A helical minibinder against a SiaC family protein

The starting design is a 66-residue minibinder with three helices. Its second and third helices, with the loop between them, lie against a largely helical surface of the target, a SiaC family regulatory phosphoprotein domain-containing protein from Cytophagales. All structures and changes in binding described here are computed, and none is measured.

Target sequence: MKSLIIQKGTDTPFVSLNPVNNVFDFKGDSYSQDPNEFYAPIIEWFKEFLPKNSQPITINFHFSYFNTPTYRPMMEILQMLEQHHMERNINLTVNWYANKQDVDMVNDAKFLDSNFEHLNIQILSV

Starting binder sequence: MAPSEEERRRLEREFYEKLRELREAIRRGDREEALRLQREIFRRFAGPDAVPDETLEELKAVARQQ

Computed backbone of the complex, before any changes:
């Protein structure tokens, strides 16, 4: 399984999916009005990776901003990760890096976490 | 595989029906039921093509009242 690396675009984040150390990073802004096109290869990457994985996963979100349409691919990715964690008993660490004065970003992380029983998103100060 | 207009309207009606139930659970202080309803709504309606983005904003706004 090869890494997926996507450079930051105008309205899309930097993405680094490393299957060697199982560290997945999202950094920057996500405010495309049609994010499904951008996130489709990322979702397909996870669909190929997860059935082959038996090691702990760390996923890190360093978003400065993301729009409402981005919730949909984020939810699909997080559902796959939660299911993987619960069905295979594989440790999953979800880190959300936010400026604590950015109330909206902190509330977005809390809202996302509240919709999952077993993600336990860690909100970390930057 | 986008849903038909008729199916989309039906899904929206179901979404607002469940959102009303969530508001009621919040109003009466039933936090366990409110969380259960919030998660049900999220799983059923927040997928890539289920409901419009503004309906997700409504769920966020209601959930913040907890």
């Amino acid at each position: 399984m090869k890494s997926l690396i996507i450079q930051k675009g105008t309205d899309t984040p930097f993405v680094s999916l490393n299957p060697v150390n199982n560290v997945f990073d999202f950094k920057g802004d996500s405010y495309s009005q049609d994010p499904n096109e951008f996130y489709a290869p990322i979702i397909e990457w996870f669909k190929e990776f997860l059935p082959k994985n038996s090691q702990p996963i760390t996923i890190n979100f360093h978003f400065s901003y993301f729009n409402t349409p981005t919730y949909r691919p984020m939810m699909e990715i997080l559902q796959m990760l939660e299911q993987h964690h619960m069905e295979r008993n594989i440790n999953l660490t979800v880190n959300w890096y936010a400026n604590k004065q950015d109330v909206d970003m902190v509330n977005d992380a809390k809202f996302l976490d509240s919709n999952f029983e077993h993600l336990n998103i860690q909100i970390l100060s930057v | 595989m986008a849903p038909s207009e008729e199916e989309r309207r039906r899904l929206e009606r179901e979404f607002y029906e469940k959102l009303r139930e969530l508001r009621e659970a919040i109003r009466r202080g039933d936090r366990e039921e409110a969380l259960r309803l919030q998660r049900e709504i999220f799983r059923r309606f927040a997928g890539p093509d289920a409901v419009p983005d503004e309906t997700l904003e409504e769920l966020k706004a209601v959930a913040r009242q907890q």

Residues numbered above 66 belong to the target, and lower ones to the binder unless stated otherwise. On the second helix, Phe42 packs against Met75, Phe111, Asn115 and Phe116, and Ala46 also rests on Met75. Gln38 hydrogen bonds to Ser114 and Asn115, while Arg39 pairs with Glu117. The target's Arg72 is held by the backbone of loop residues Gly47 and Val51 and by a salt bridge from Asp53. On the third helix, Glu57 hydrogen bonds to Thr68, Lys60 pairs with Asp108, and Leu59, Lys60 and Ala63 lie against Phe111. Each variant is built on and compared with the baseline, the best design up to that point.

The Q38A+E57N+R64N change is predicted to hurt binding severely. No reliable pose emerges, so only the old contacts offer an explanation. Alanine cannot replace the side-chain hydrogen bonds of Gln38, and asparagine may be too short to reach Thr68 as Glu57 does. Arg64 only grazes Asn107, making it the least likely culprit.

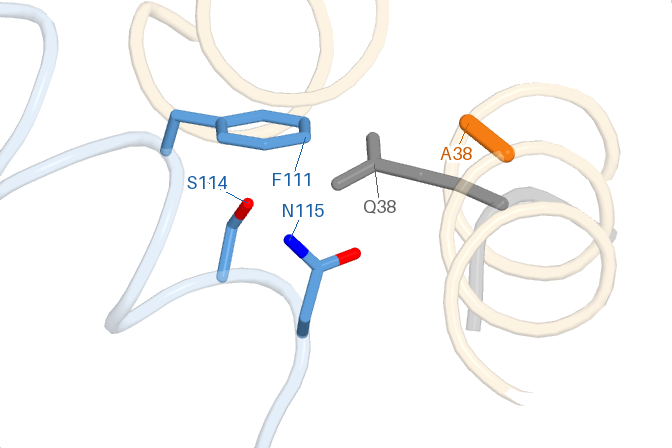
Q38A on the baseline pose beside the target's Phe111, Ser114 and Asn115, with the old side chain gray, the new one orange and target residues blue. Throughout, dashed lines are the polar contacts of just the one model drawn; the text goes by what most predictions agree on, which may be fewer bonds.

For F45Y+T55A+E58A, the prediction is enhanced binding. Phe45, on the second helix, only brushes Arg72, and none of the new residues makes a lasting target contact, so the interface does not explain the gain. Alanine favors helical structure and may steady the third helix at positions 55 and 58. All three substitutions enter the baseline.

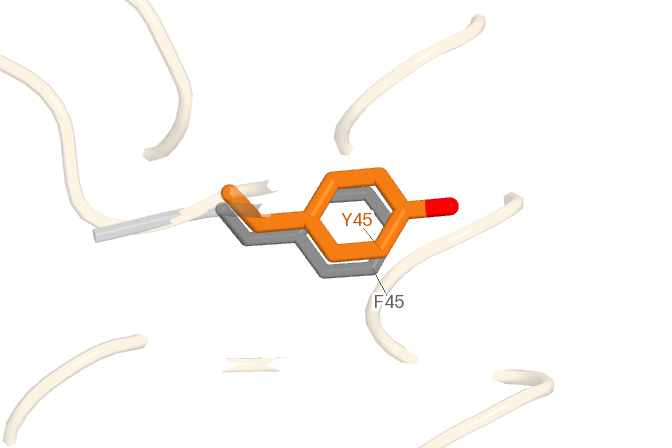
F45Y, with no target residue near enough to be drawn.

If R20E+P48N is made, binding is expected to be comparable, and the baseline stands. Position 20, on the first helix, is out of contact. In the loop, Pro48 barely meets Arg72 and Glu76, whereas Asn48 hydrogen bonds to Arg72 through its backbone. However, Gly47 and Leu56 lose their hold on that arginine, so the exchange may simply balance out.

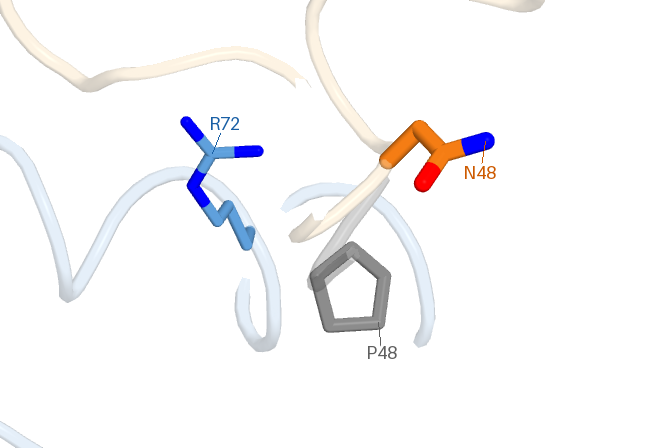
P48N and the target's Arg72, with the old binder laid onto the new pose.

The predicted effect of Y16E+I26L+V51I is much weaker binding. Ile51 keeps the backbone bond to Arg72, and neither first-helix position engages the target before or after. The cause may lie within the binder, where trading an aromatic ring for a charge could disturb helix packing.

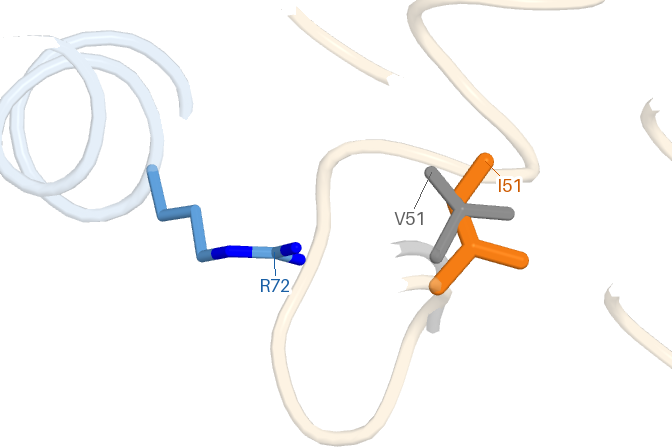
V51I beside the target's Arg72.

Carrying R31E+P48N+V51I, the binder is predicted to be greatly impaired. The charge reversal at position 31, on the second helix, involves no target contact. Asn48 gains a backbone bond to Arg72, Ile51 retains one, and Gly47 loses its own. A similar exchange was tolerated earlier, so it hardly accounts for the drop.

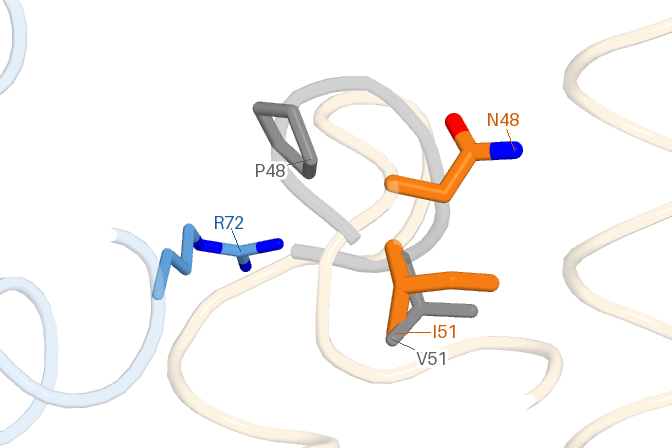
P48N and V51I near the target's Arg72, with the old binder laid onto the new pose.

The M1N+A50D change hurts predicted binding. Neither the first residue of the chain nor loop position 50 holds the target in either form, leaving no contact to explain the loss.

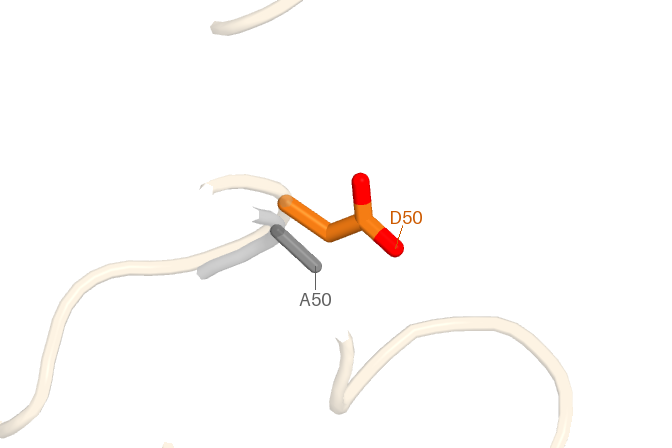
A50D, with no target residue within drawing range.

For A2E+I26L, the prediction is reduced binding. One substitution adds a charge near the amino terminus and the other reshapes a hydrophobic side chain in the first helix. Both stay clear of the target, so any effect is presumably indirect.

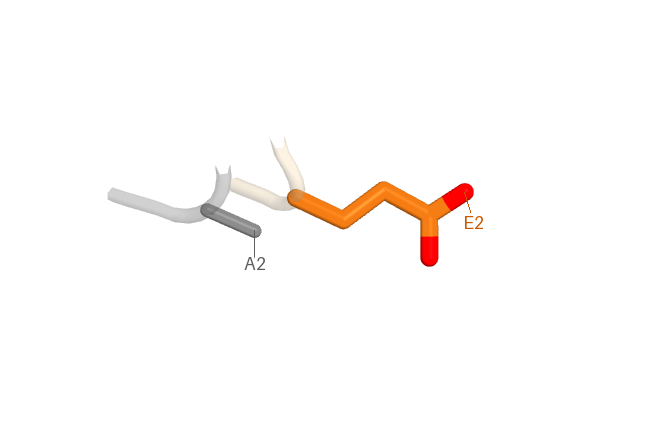
A2E, shown without target residues because none is close.

If L19F+P48N+V51I is made, binding is predicted to be far poorer, and the complex cannot be modelled with confidence. Leu19 makes no target contact, but a larger ring there could crowd the binder's helices. Losing proline could also loosen the loop that cradles Arg72.

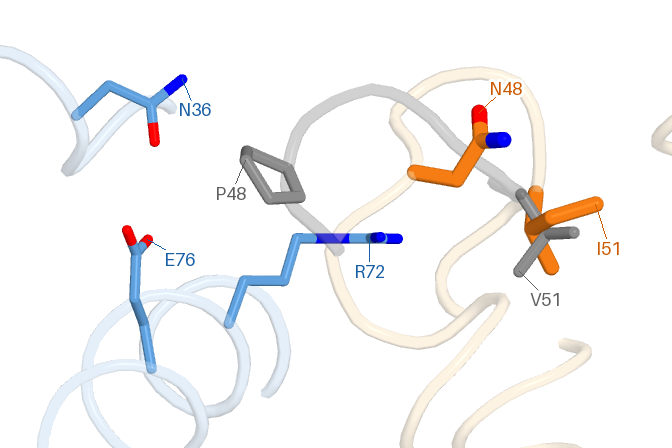
P48N and V51I on the baseline pose, with the target's Asn36, Arg72 and Glu76.

The expected effect of L19F+V51I is weaker binding. Phe19 stays off the target and Ile51 keeps its backbone bond, while Leu56 shifts from Arg72 to Tyr71 and Phe111. The loss is smaller than in the preceding variant, which differs only by P48N, suggesting that proline helps in this setting.

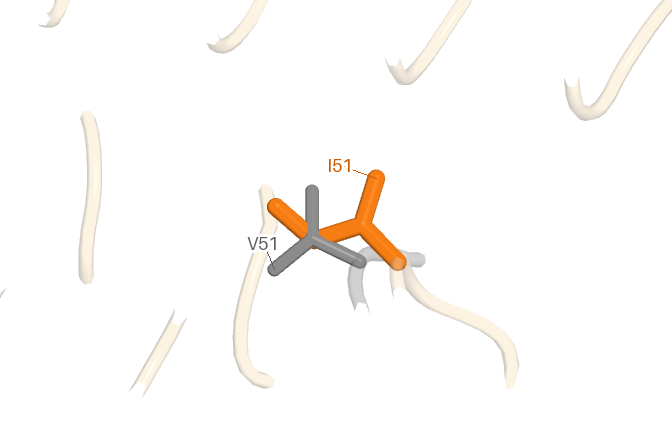
V51I, with no target residue close enough to appear.

Carrying Q38N+V51L, the binder is expected to be badly impaired, and it finds no dependable pose. Asparagine keeps the amide of Gln38 but is a carbon shorter and may fall short of Ser114 and Asn115. Leucine lacks the beta branching of Val51 and might alter the loop at Arg72. The two effects cannot be separated.

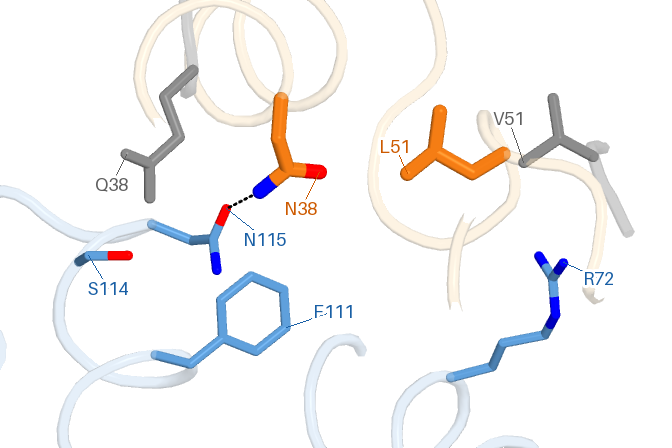
Q38N and V51L with the target's Arg72, Phe111, Ser114 and Asn115.

The I41L+V51I change is predicted to help binding. Position 41, on the second helix, remains out of contact, and Ile51 preserves the backbone bond to Arg72. The differences appear around them: Phe42 exchanges Phe116 for Tyr71, Arg43 packs against Met75, and Tyr45 hydrogen bonds to the backbone of Thr68. Gly47 and Leu56 release Arg72, which Tyr45 now packs against and hydrogen bonds to. The pair may reseat the second helix, though V51I has also appeared in losing variants and cannot be credited alone. Both substitutions join the baseline.

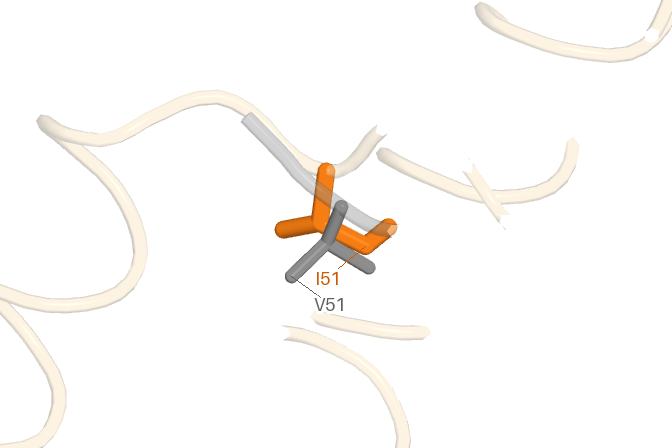
V51I, with no target residue in drawing range.

For Y16E+R23K+P48N, the prediction is sharply reduced binding. The first-helix positions remain off the target. Asn48 gains its backbone bond to Arg72 and Leu56 returns to that residue, but Tyr45 loses its bond to Thr68 and its side-chain grip on Arg72. This looks a poor trade, although Y16E, shared with an earlier large loss, may contribute.

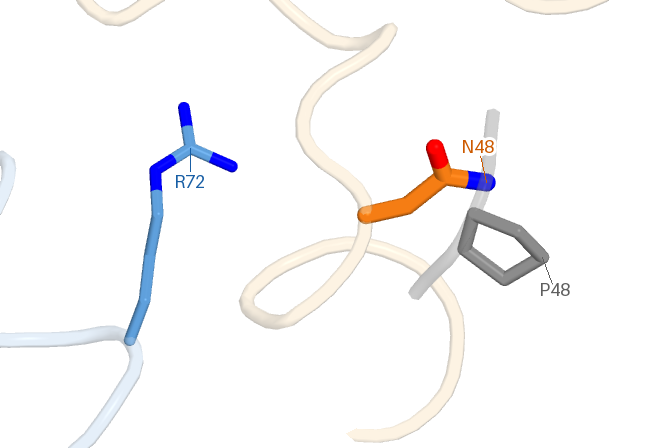
P48N next to the target's Arg72.

If P48N+E54Y is made, binding is expected to be poorer. Position 54, on the third helix, offers the target nothing as either glutamate or tyrosine, and Asn48 only skims Arg72. Tyr45 gives up its hydrogen bonds to Thr68 and Arg72, a plausible source of the loss.

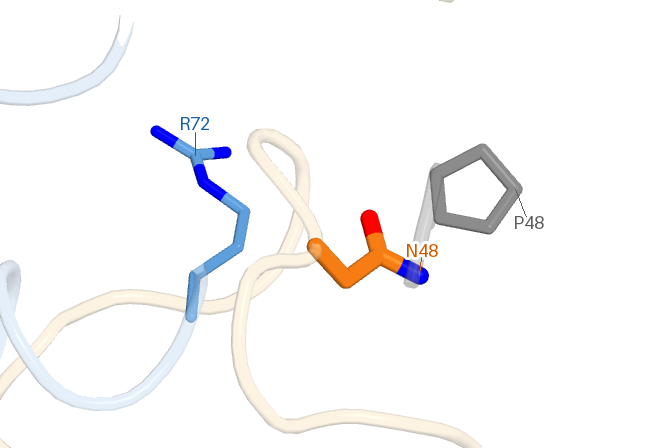
P48N by the target's Arg72, with the old binder laid onto the new pose.

The computed effect of Q38L+Y45D+L59F is far weaker binding, with no trustworthy pose. Leucine cannot make the hydrogen bonds of Gln38. Aspartate complements the charge of Arg72 but lacks the ring and reach with which Tyr45 spans that residue and Thr68. Phenylalanine may be too bulky where Leu59 meets Phe111. Any of these could be responsible.

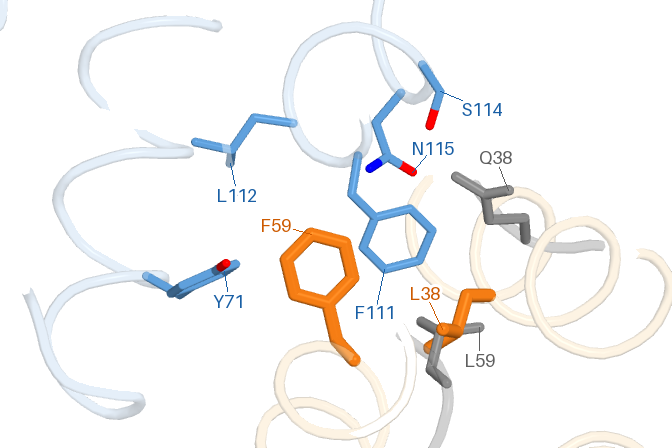
L59F and Q38L among the target's Tyr71, Phe111, Leu112, Ser114 and Asn115.

Carrying L11R+R44M+P48N, the binder is essentially unchanged in predicted binding, so the baseline is kept. Positions 11 and 44 make no lasting target contact. Asn48 adds its backbone bond to Arg72, and here the Tyr45 contacts survive, which may be why the variant is tolerated.

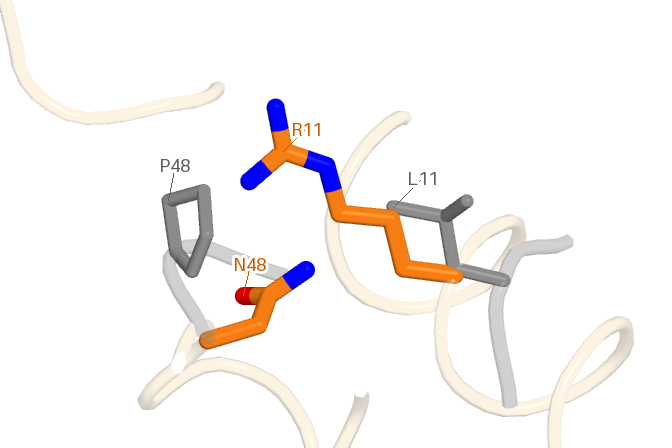
P48N and L11R, with no target residue near enough to show.

The A2E+P48N change hurts predicted binding greatly. Glu2 is away from the interface. Asn48 and Ala46 form backbone bonds to Arg72, Phe42 regains Phe116, and Arg64 pairs with Asp108. Yet Tyr45 loses its hydrogen bonds to Thr68 and Arg72, and the new contacts apparently do not compensate.

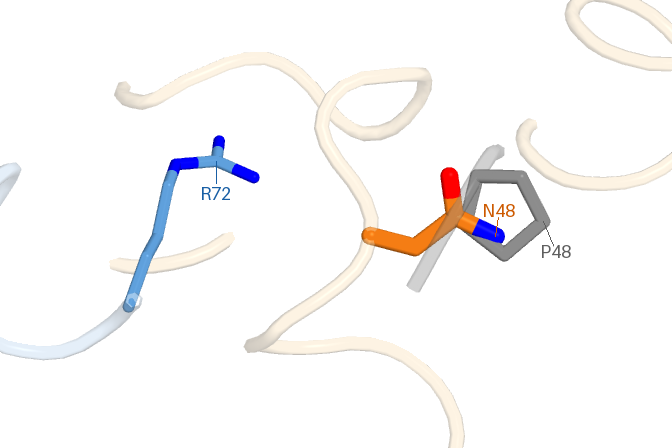
P48N with the target's Arg72.

For A2E+P48N+A61R, the prediction is again strongly reduced binding. The added arginine on the third helix finds no partner on the target. Asn48 still bonds to Arg72 and Arg64 to Asp108, while Phe42 moves from Tyr71 to Leu112, Arg43 leaves Met75, and Tyr45 leaves Thr68. Contacts that arrived with the current baseline are thus undone, which may explain the result.

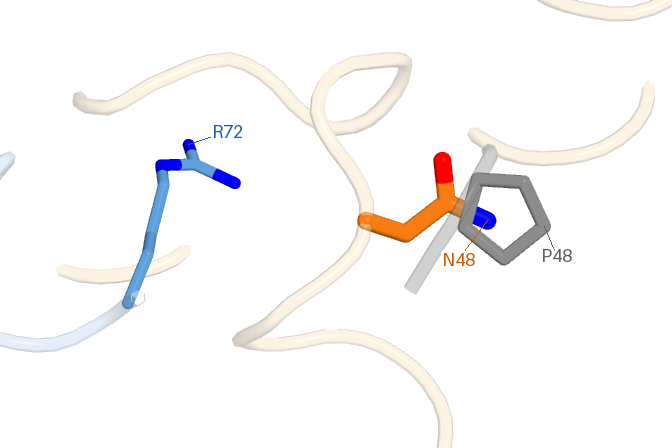
P48N alongside the target's Arg72.

If F42L+E57Q is made, binding is expected to be much poorer. Leu42 still touches Met75, Phe111 and Asn115 but misses Tyr71, and Arg43 slips off Met75. Gln57 keeps the hydrogen bond to Thr68 but loses the charge and the packing of Glu57. The smaller side chain probably underfills the hydrophobic site, though E57Q may share the blame.

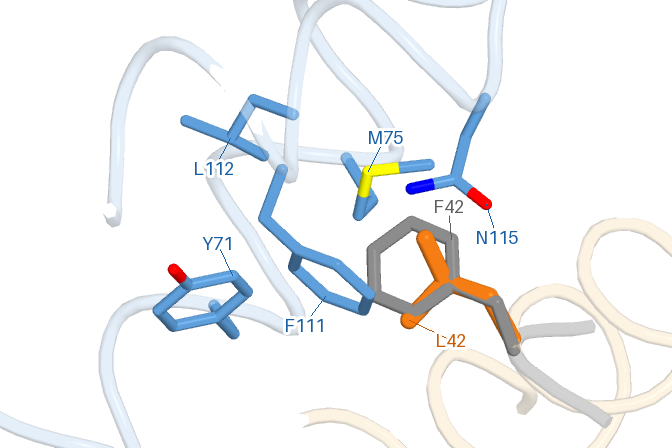
F42L among the target's Tyr71, Met75, Phe111, Leu112 and Asn115.

The predicted effect of F42H+A46L is far weaker binding, and the pose becomes uncertain. Histidine brings a smaller, polar ring into the mostly nonpolar surroundings of Phe42. Leucine adds bulk where Ala46 already meets Met75 and could push the helix away.

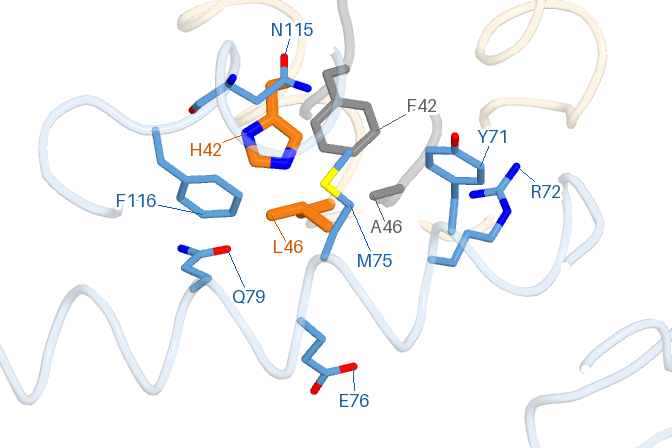
F42H and A46L with the target's Tyr71, Arg72, Met75, Glu76, Gln79, Asn115 and Phe116.

The best design overall carries I41L+F45Y+V51I+T55A+E58A. It has a confidently modelled interface and is predicted to bind far better than the starting design.

Final binder sequence: MAPSEEERRRLEREFYEKLRELREAIRRGDREEALRLQRELFRRYAGPDAIPDEALEALKAVARQQ

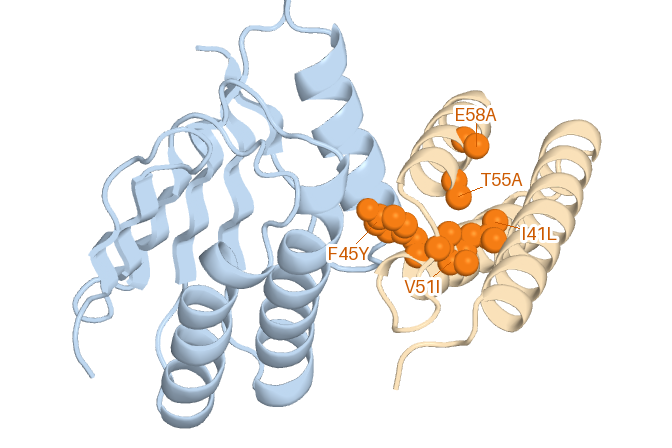
The final complex, with the target pale blue, the binder pale orange and the side chains that differ from the start as orange spheres.

The predictions favor a hydrophobic center on the binder: phenylalanine at 42 against the target's Tyr71, Met75 and Phe111, a small alanine at 46 with Arg43 beside Met75, and Leu56, Leu59 and Ala63 over Phe111. Around it they favor long polar side chains, with Gln38 reaching Ser114 and Asn115, Arg39 paired with Glu117, Glu57 on Thr68, and Lys60 paired with Asp108. The target's Arg72 is best served by Asp53, the loop backbone at 51, and a tyrosine at 45 that also reaches Thr68. Leu41 with Ile51, and the alanines at 55 and 58, seem to act indirectly.

Because every variant combines substitutions, the cautions are inferences. The predictions disfavor shortening Gln38 or Glu57, removing the amide at 38, shrinking Phe42 or making it polar, and adding bulk at 46. Replacing Pro48 with asparagine never brings a predicted gain, even when it adds a hydrogen bond, and variants that loosen the hold of Tyr45 consistently fare worse. Positions away from the target, such as Tyr16 and Leu19, also deserve care, since they may support the fold that presents this surface.